The target is a T9SS type A sorting domain-containing protein from the Bacteroidota/Chlorobiota group.

Target sequence: MMKKHFFPLLLCTLLAAAISAEASAQTALRSGTAVAPAEFSLEQNYPNPFNPSTTVAFSLPVAAQVSIKVSDILGREVATVLNAPRAAGKHTVQFSAGNLPSGLYFYKIVATAGANTFSETKRMILTK

Starting binder sequence: SDEMVAFLGDQLRRAIRDELRRGNPSRSIIENAHRTYDIIADGLPPRERRELSRLLDRMEAYLQ

Predicted starting complex, target first:
């Protein structure tokens, strides 16, 4: 039975993790744990131009309520891509143009986490 | 490309004309029309830039 060998190793690894956070942790490479993004971000959609679907990626340093909306060339809202809570991490959502005509569109994220609000707008081109 | 910018110019012109036909463009719409014009204007022929500028002036009249 290997149960007795786990206590000293587990204690050492927990202590090493604590010390590393203070002294020498240049990366967080512990056991499949991903490092949360340092900042909110909105990425350029891909593909761009797109037809009829594109992927929008964004990053959350903390859990947030996320709204992603699409507006036309005059800023009139024409679609909602996402309106839901999302955990900290990197995310993607897919947008399909449906019956929208070819043209210039804007997509805007609003992510709200407590007192923090992040918003950013990027543009994309639909080519049917 | 020149074809894409010309297409976007046409899209903007149609969108502005539709808003003027409705007769009450909001401040937000007028500001967004200007922003889109600023994005594409450098790629447009001078004649089309002047046409869009005249349409934008008509929208601005609603802010007076």
């Amino acid at each position: 039975m290997m149960k007795k060998h786990f206590f000293p190793l587990l204690l050492c690894t927990l202590l090493a993790a604590a010390i590393s956070a203070e002294a020498s942790a240049q990366t967080a490479l512990r056991s499949g744990t991903a490092v949360a993004p340092a900042e909110f971000s909105l990425e350029q959609n891909y593909p761009n131009p797109f037809n009829p679907s594109t992927t929008v990626a964004f990053s959350l340093p903390v859990a947030a309520q996320v709204s992603i909306k699409v507006s036309d060339i005059l800023g009139r809202e024409v679609a909602t891509v996402l309106n839901a809570p999302r955990a900290a991490g990197k995310h993607t959502v897919q947008f399909s143009a449906g019956n929208l005509p070819s043209g210039l569109y804007f997509y805007k994220i609003v992510a709200t986490a407590g007192a923090n609000t992040f918003s950013e707008t990027k543009r994309m081109i639909l080519t049917k | 490309s020149d074809e894409m910018v010309a297409f976007l110019g046409d899209q903007l012109r149609r969108a502005i004309r539709d808003e003027l036909r409705r007769g009450n463009p909001s401040r937000s719409i007028i500001e967004n029309a200007h922003r889109t014009y600023d994005i594409i204007a450098d790629g447009l022929p001078p004649r089309e830039r002047r046409e869009l500028s005249r349409l934008l002036d008509r929208m601005e009249a609603y802010l007076q």

Every structure and outcome here reflects a computer model's view of the interface, not a laboratory measurement.

## Design 1: Ala15

The starting binder is the first reference, and Ala15 in its first helix touches the target's Leu74. Would isoleucine in place of Ala15 bind better or worse?

Better, the model predicts, so this becomes the reference. Ile15 reaches the target's Asp72, Ile73, Leu74 and Arg76, and probably helps by covering more of this partly greasy patch. Other contacts rearrange, and the binder's Thr36 loses a hydrogen bond.

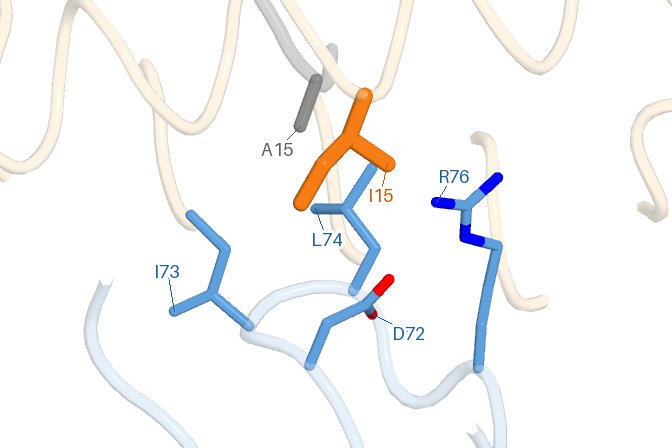
Isoleucine in place of Ala15 near the target's Asp72, Ile73, Leu74 and Arg76, with the old side chain gray, the new one orange and target residues blue. Each close-up shows one of several predicted models, with close polar atoms joined by dashes; the text follows the consensus of the predictions, so the two can differ.

## Design 2: Gln11 and Ile15

The binder's Gln11 touches the target's Ile73, Gly103 and Leu104, and hydrogen-bonds to the Leu104 backbone. Would methionine in place of Gln11, with phenylalanine in place of Ile15, improve the binder?

Probably not; it looks far worse, and the model cannot place it reliably. Methionine lacks glutamine's hydrogen-bonding amide and phenylalanine adds bulk, so either could be responsible.

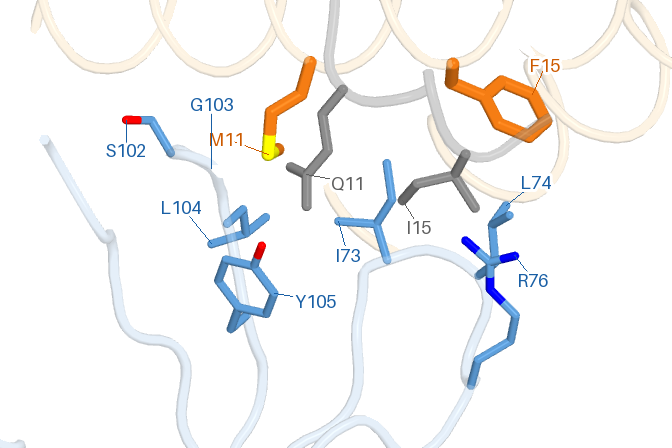
Met11 and Phe15 near the target's Ile73, Leu74, Arg76 and Leu104.

## Design 3: Arg14 and Ile15

The binder's Arg14 rests on the target's Pro101, while Ile15 covers the Leu74 patch. With valine in place of Arg14 and methionine in place of Ile15, is binding tighter or looser?

Much looser, by prediction, with no dependable binding position. Valine may fall short of Pro101, or flexible methionine may fit poorly.

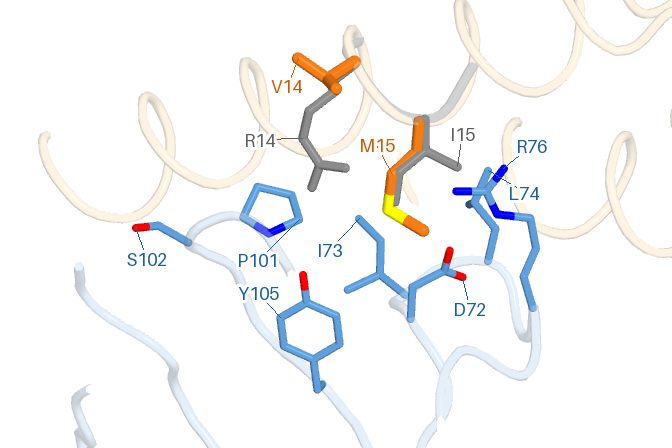
Val14 and Met15, laid onto the earlier pose, near the target's Ile73, Leu74 and Pro101.

## Design 4: Phe7

Phe7, in the binder's first helix, lies against the target's Ser102, Gly103 and Ile125. Does glutamate in place of Phe7 gain or lose affinity?

It loses a great deal of predicted affinity, and its placement becomes uncertain. Shielding a charge from water is costly, so this spot probably prefers a hydrophobic side chain.

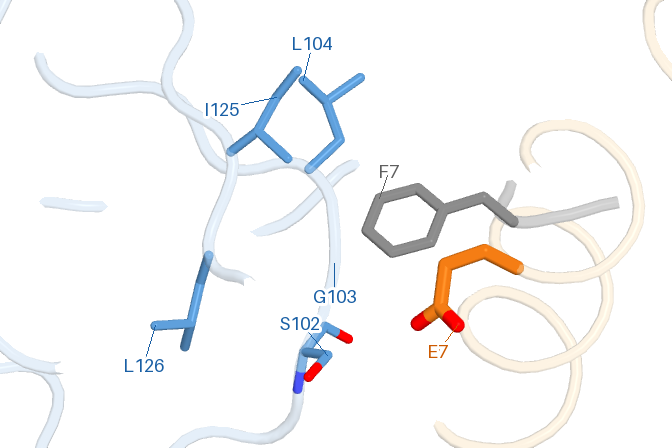
Glu7 near the target's Ser102, Gly103 and Ile125.

## Design 5: Gln11 and Ile29

The binder's Gln11 bonds to the target's backbone, and Ile29, on the second helix, touches the target's Leu74 and Arg76. Does leucine in place of both count as an improvement?

It doesn't; computed binding drops sharply, leaving no clear arrangement. Losing the hydrogen bond is a plausible cause, though the reshaped side chain at 29 may contribute.

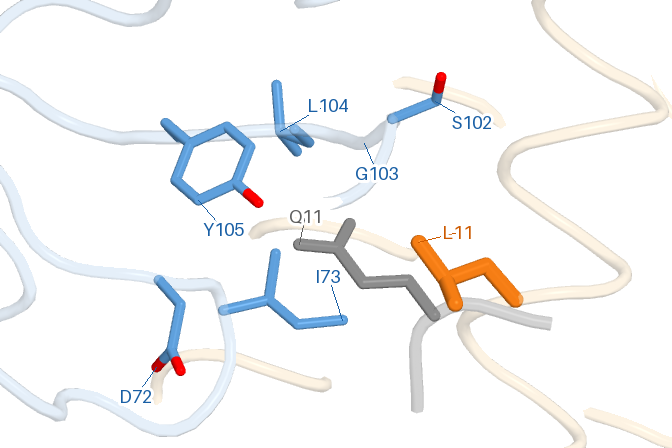
Leu11 near the target's Ile73, Gly103 and Leu104.

## Design 6: Ile15

The binder's Ile15 touches the target's Asp72, Ile73, Leu74 and Arg76. Is phenylalanine in place of Ile15, on its own, better, worse or the same?

Far worse in the model. Phe15 keeps Asp72 and Leu74 and reaches the target's Pro101, but gives up Ile73 and Arg76. The binder's Leu12 and Ala33 also lose Leu74, suggesting that the ring is too bulky for close packing.

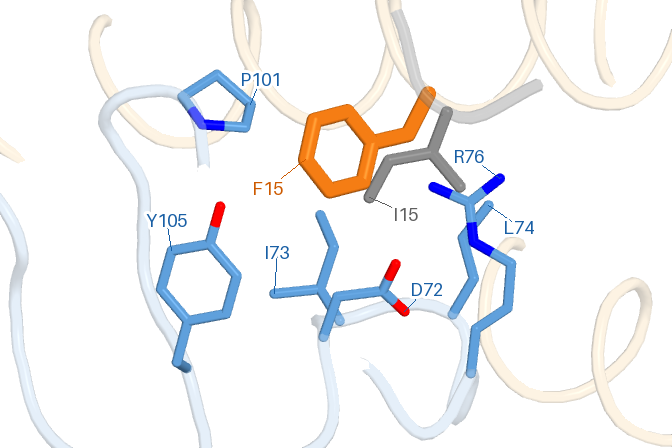
Phe15 near the target's Asp72, Ile73, Leu74 and Pro101.

## Design 7: Gln11 and Ile15

The binder's Gln11 and Ile15 both touch the target's Ile73. Would arginine in place of Gln11, with phenylalanine in place of Ile15, bind better or worse?

The prediction is much worse, without a trustworthy pose. Phe15 is harmful alone, so this says little about arginine.

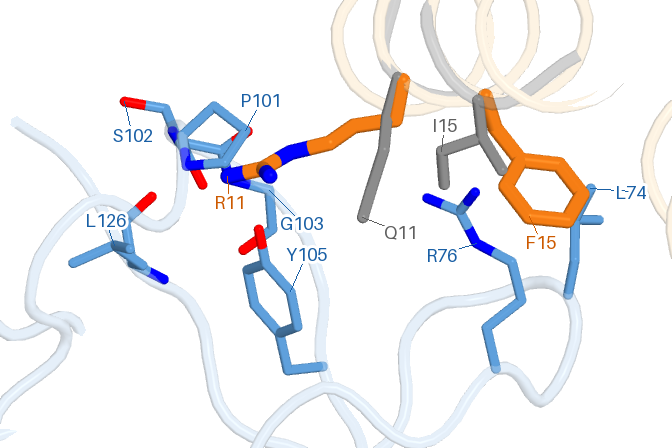
Arg11 and Phe15, laid onto the earlier pose, near the target's Leu74, Pro101 and Gly103.

## Design 8: Ile29 and Ala33

On the binder's second helix, Ile29 touches the target's Leu74 and Arg76, and Ala33 touches Leu74. Would histidine in place of Ile29 and tyrosine in place of Ala33 help?

Probably not; the design looks far worse and has no settled position. Histidine is more polar and tyrosine much larger, and either might disrupt the packing around Leu74.

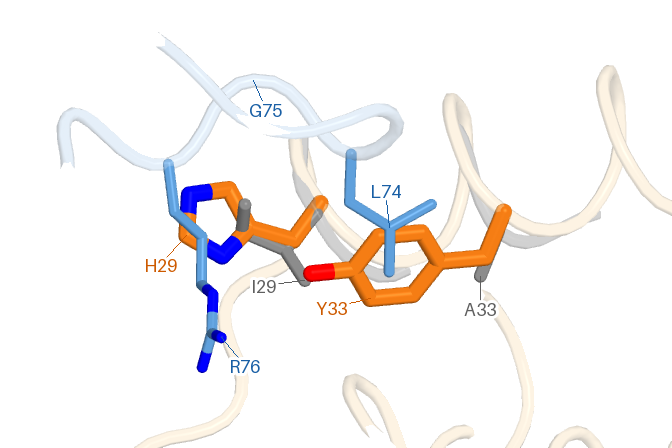
His29 and Tyr33, laid onto the earlier pose, near the target's Leu74, Gly75 and Arg76.

## Design 9: Glu19 and Asn32

The binder's Glu19 forms a salt bridge with the target's Arg76, while its Asn32 touches Leu74 and hydrogen-bonds to that residue's backbone. Does glutamine in place of Glu19, with phenylalanine in place of Asn32, tighten or loosen binding?

It is expected to loosen it greatly, and no convincing complex emerges. Glutamine lacks the charge and phenylalanine the amide, so either polar link could be the important loss.

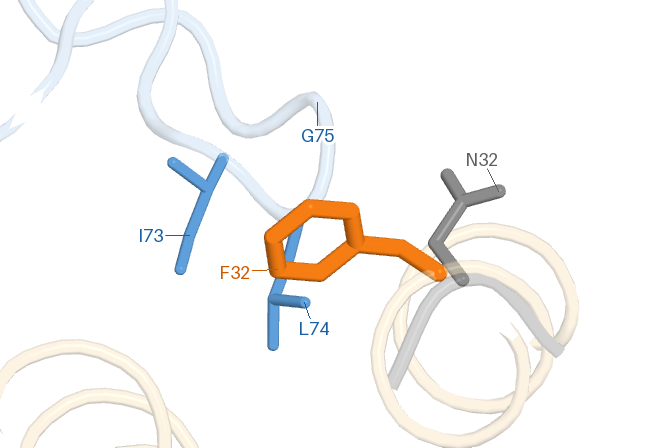
Phe32, laid onto the earlier pose, near the target's Ile73, Leu74 and Gly75.

## Design 10: Asp18

Asp18, on the binder's first helix, also forms a salt bridge with the target's Arg76. Does glutamate in place of Asp18 gain or lose affinity?

It loses predicted affinity. The salt bridge survives, so the contacts do not explain the drop.

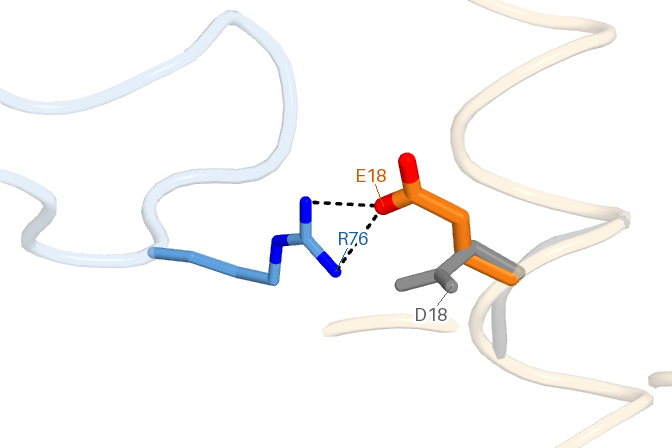
Glu18 near the target's Arg76, with the old binder laid onto the new pose.

## Design 11: Arg14 and Ala33

The binder's Arg14 touches the target's Pro101, and its Ala33 touches Leu74. Do leucine in place of Arg14 and tyrosine in place of Ala33 earn a place?

They don't; modelled binding falls steeply and the pose is unresolved. Both designs containing Tyr33 fare badly, which hints at crowding, but neither tests it alone.

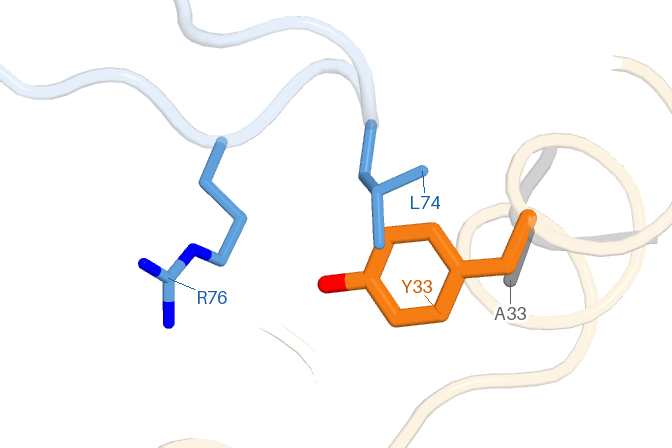
Tyr33, laid onto the earlier pose, near the target's Leu74 and Arg76.

## Design 12: Phe7 and Ile15

The binder's Phe7 touches the target's Ser102, Gly103 and Ile125, and Ile15 spans the Leu74 patch. Is leucine in place of Phe7, with alanine in place of Ile15, better, worse or the same?

Better by prediction, making this the reference. Leu7 keeps Ser102 and Gly103, and the binder's Met4 regains Ile125. Ala15 touches only Leu74, which the binder's Leu12 and Ala33 no longer reach.

Only Leu7 distinguishes this design from the start, so it accounts for the advance over that sequence, perhaps by leaving room for Met4. The return to alanine need not itself help.

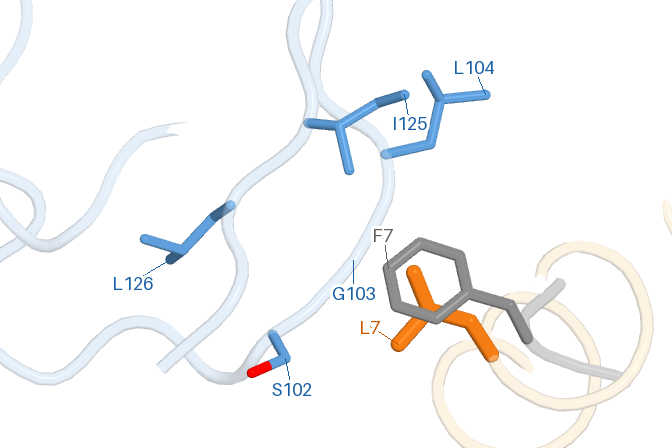
Leu7 near the target's Ser102, Gly103 and Ile125.

## Design 13: Leu8

Leu8, on the binder's first helix, sits against the target's Leu104. Would valine in place of Leu8 bind better or worse?

Worse, according to the model. Val8 still touches Leu104, and the binder's Thr36 picks up the target's Ile73. Valine is shorter and less suited to helices, which may explain the loss.

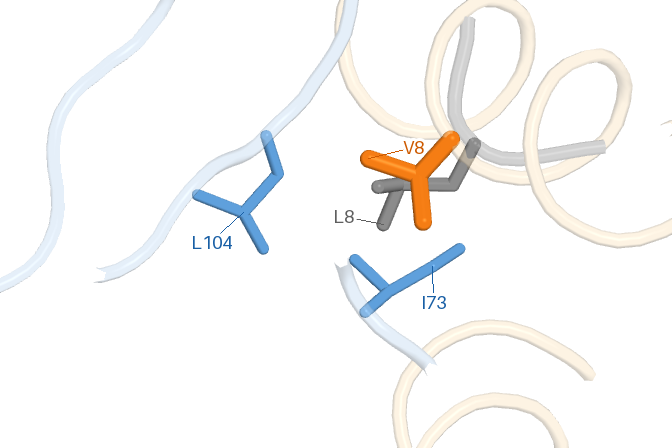
Val8 near the target's Ile73 and Leu104.

## Design 14: Leu12 and Asn32

The binder's Leu12 touches the target's Ile73, and its Asn32 bonds to the Leu74 backbone. Would phenylalanine in place of Leu12 and threonine in place of Asn32 improve matters?

Probably not; the result looks far worse. Phe12 touches both Ile73 and Leu74, while Thr32 stays against Leu74 without the hydrogen bond. That missing bond, the added bulk, or both may be to blame.

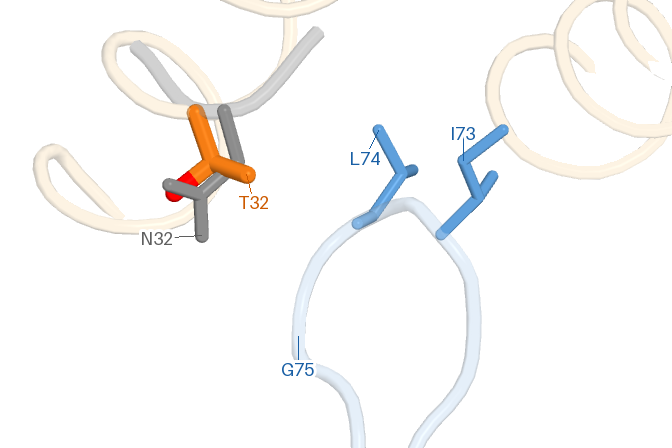
Thr32 near the target's Ile73, Leu74 and Gly75.

## Design 15: Asp57

Asp57, on the binder's third helix, has no lasting contact with the target. Does alanine in place of Asp57 bind more tightly or more loosely?

Neither; it is predicted to bind about as well, and the reference stays. Ala57 also remains clear of the target, which likely explains this.

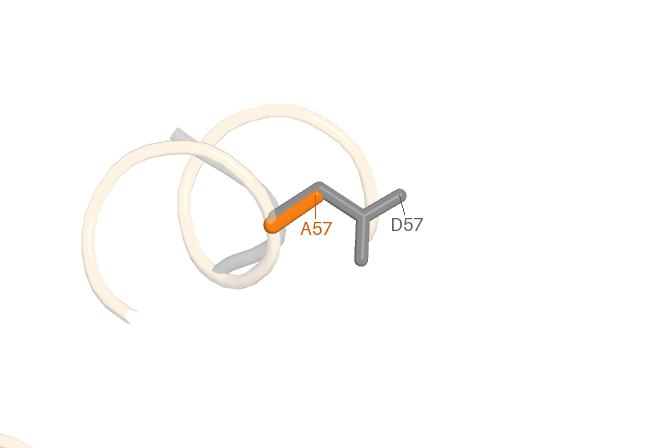
Ala57, with no target residue close enough to draw.

## Design 16: Gln11 and Arg14

The binder's Gln11 still bonds to the target's Leu104 backbone, while its Arg14 now only grazes Pro101. Does methionine in place of Gln11, with histidine in place of Arg14, gain or lose affinity?

Computed affinity falls heavily, and the binder cannot be positioned with confidence. Every design replacing Gln11 fares badly, suggesting that its amide matters, although each carries a second mutation.

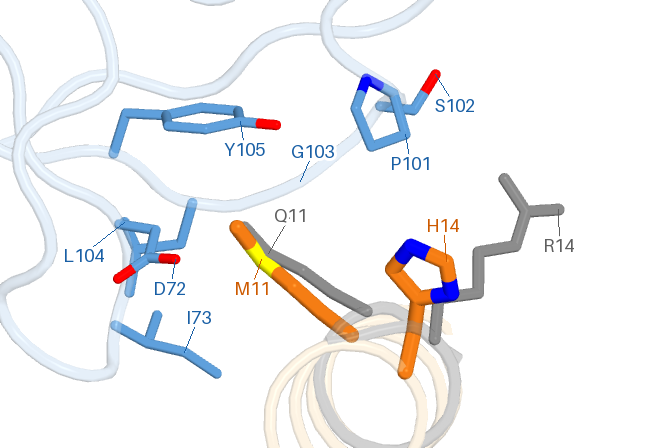
Met11 and His14 near the target's Ile73, Pro101 and Leu104.

## Design 17: Met4

Met4, near the start of the binder's first helix, touches the target's Ile125. Does phenylalanine in place of Met4 qualify as progress?

It doesn't; predicted binding is essentially flat, so Met4 stays. Phe4 makes the same contact, and either hydrophobic side chain seems adequate.

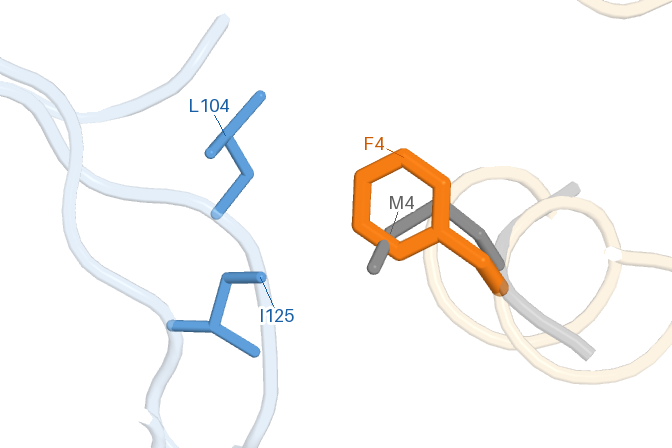
Phe4 near the target's Leu104 and Ile125.

## Design 18: Arg14 and Ala15

The binder's Arg14 brushes the target's Pro101, and its Ala15 touches Leu74. Is tryptophan in place of Arg14, with valine in place of Ala15, better, worse or the same?

Better in the model, and both mutations enter the reference. The pose shifts: Trp14 rests on Pro101, Val15 touches the target's Ile73 and Leu74, and the binder's Glu19 loses its packing against Arg76 but keeps the salt bridge. Aromatic rings often pair well with proline, and valine adds modest hydrophobic bulk, so either may help.

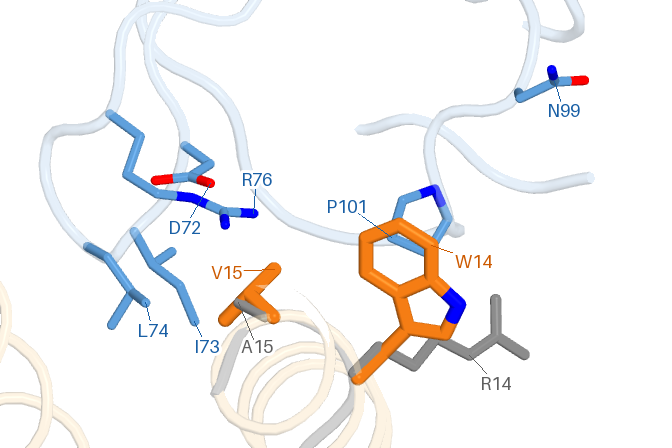
Trp14 and Val15 near the target's Ile73, Leu74 and Pro101, with the old binder laid onto the new pose.

## Design 19: Arg35 and Leu56

Neither Arg35, on the binder's second helix, nor Leu56, on its third, contacts the target consistently. Would asparagine in place of Arg35 and phenylalanine in place of Leu56 bind better or worse?

Neither; the prediction is about the same, and the reference stands. The new residues make no stable target contacts either, probably explaining the indifference.

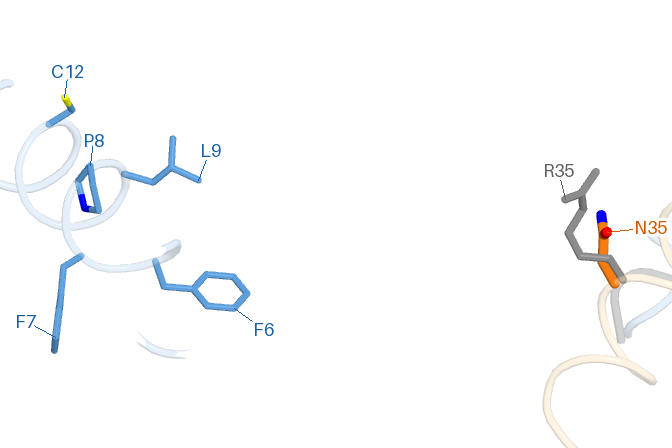
Asn35 with the target's Phe6, Phe7, Pro8, Leu9 and Cys12.

## What this target wants

Design 18 is the best overall. It carries Leu7, Trp14 and Val15, has a confidently modelled interface, and is predicted to bind far better than the start.

Final binder sequence: SDEMVALLGDQLRWVIRDELRRGNPSRSIIENAHRTYDIIADGLPPRERRELSRLLDRMEAYLQ

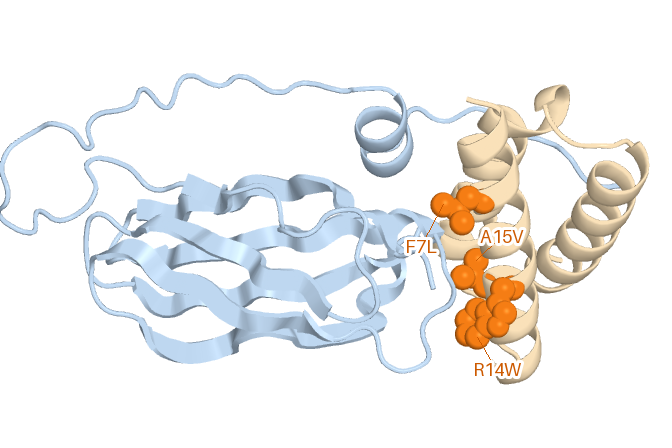
The final complex, with the target pale blue, the binder pale orange and the side chains that differ from the start as orange spheres.

The predictions favor a hydrophobic first helix: methionine or phenylalanine at binder position 4 against the target's Ile125, leucine at 7 against Ser102 and Gly103, and leucine at 8 against Leu104. The binder's Leu12, Val15 and Ile29 cover the target's Ile73–Leu74 loop. Tryptophan at 14, tested only together with Val15, covers the target's Pro101.

They also favor keeping the binder's polar links: Gln11 and Asn32 for the backbone of the target's Leu104 and Leu74, and Asp18 and Glu19 for its Arg76. Apart from Asp18, these are tested only in double mutations.

The clearest things to avoid in the binder are glutamate at 7 and phenylalanine at 15, followed by valine at 8 and glutamate at 18; tyrosine at 33 is also suspect. The mutations tried at 35, 56 and 57 leave predicted binding about the same.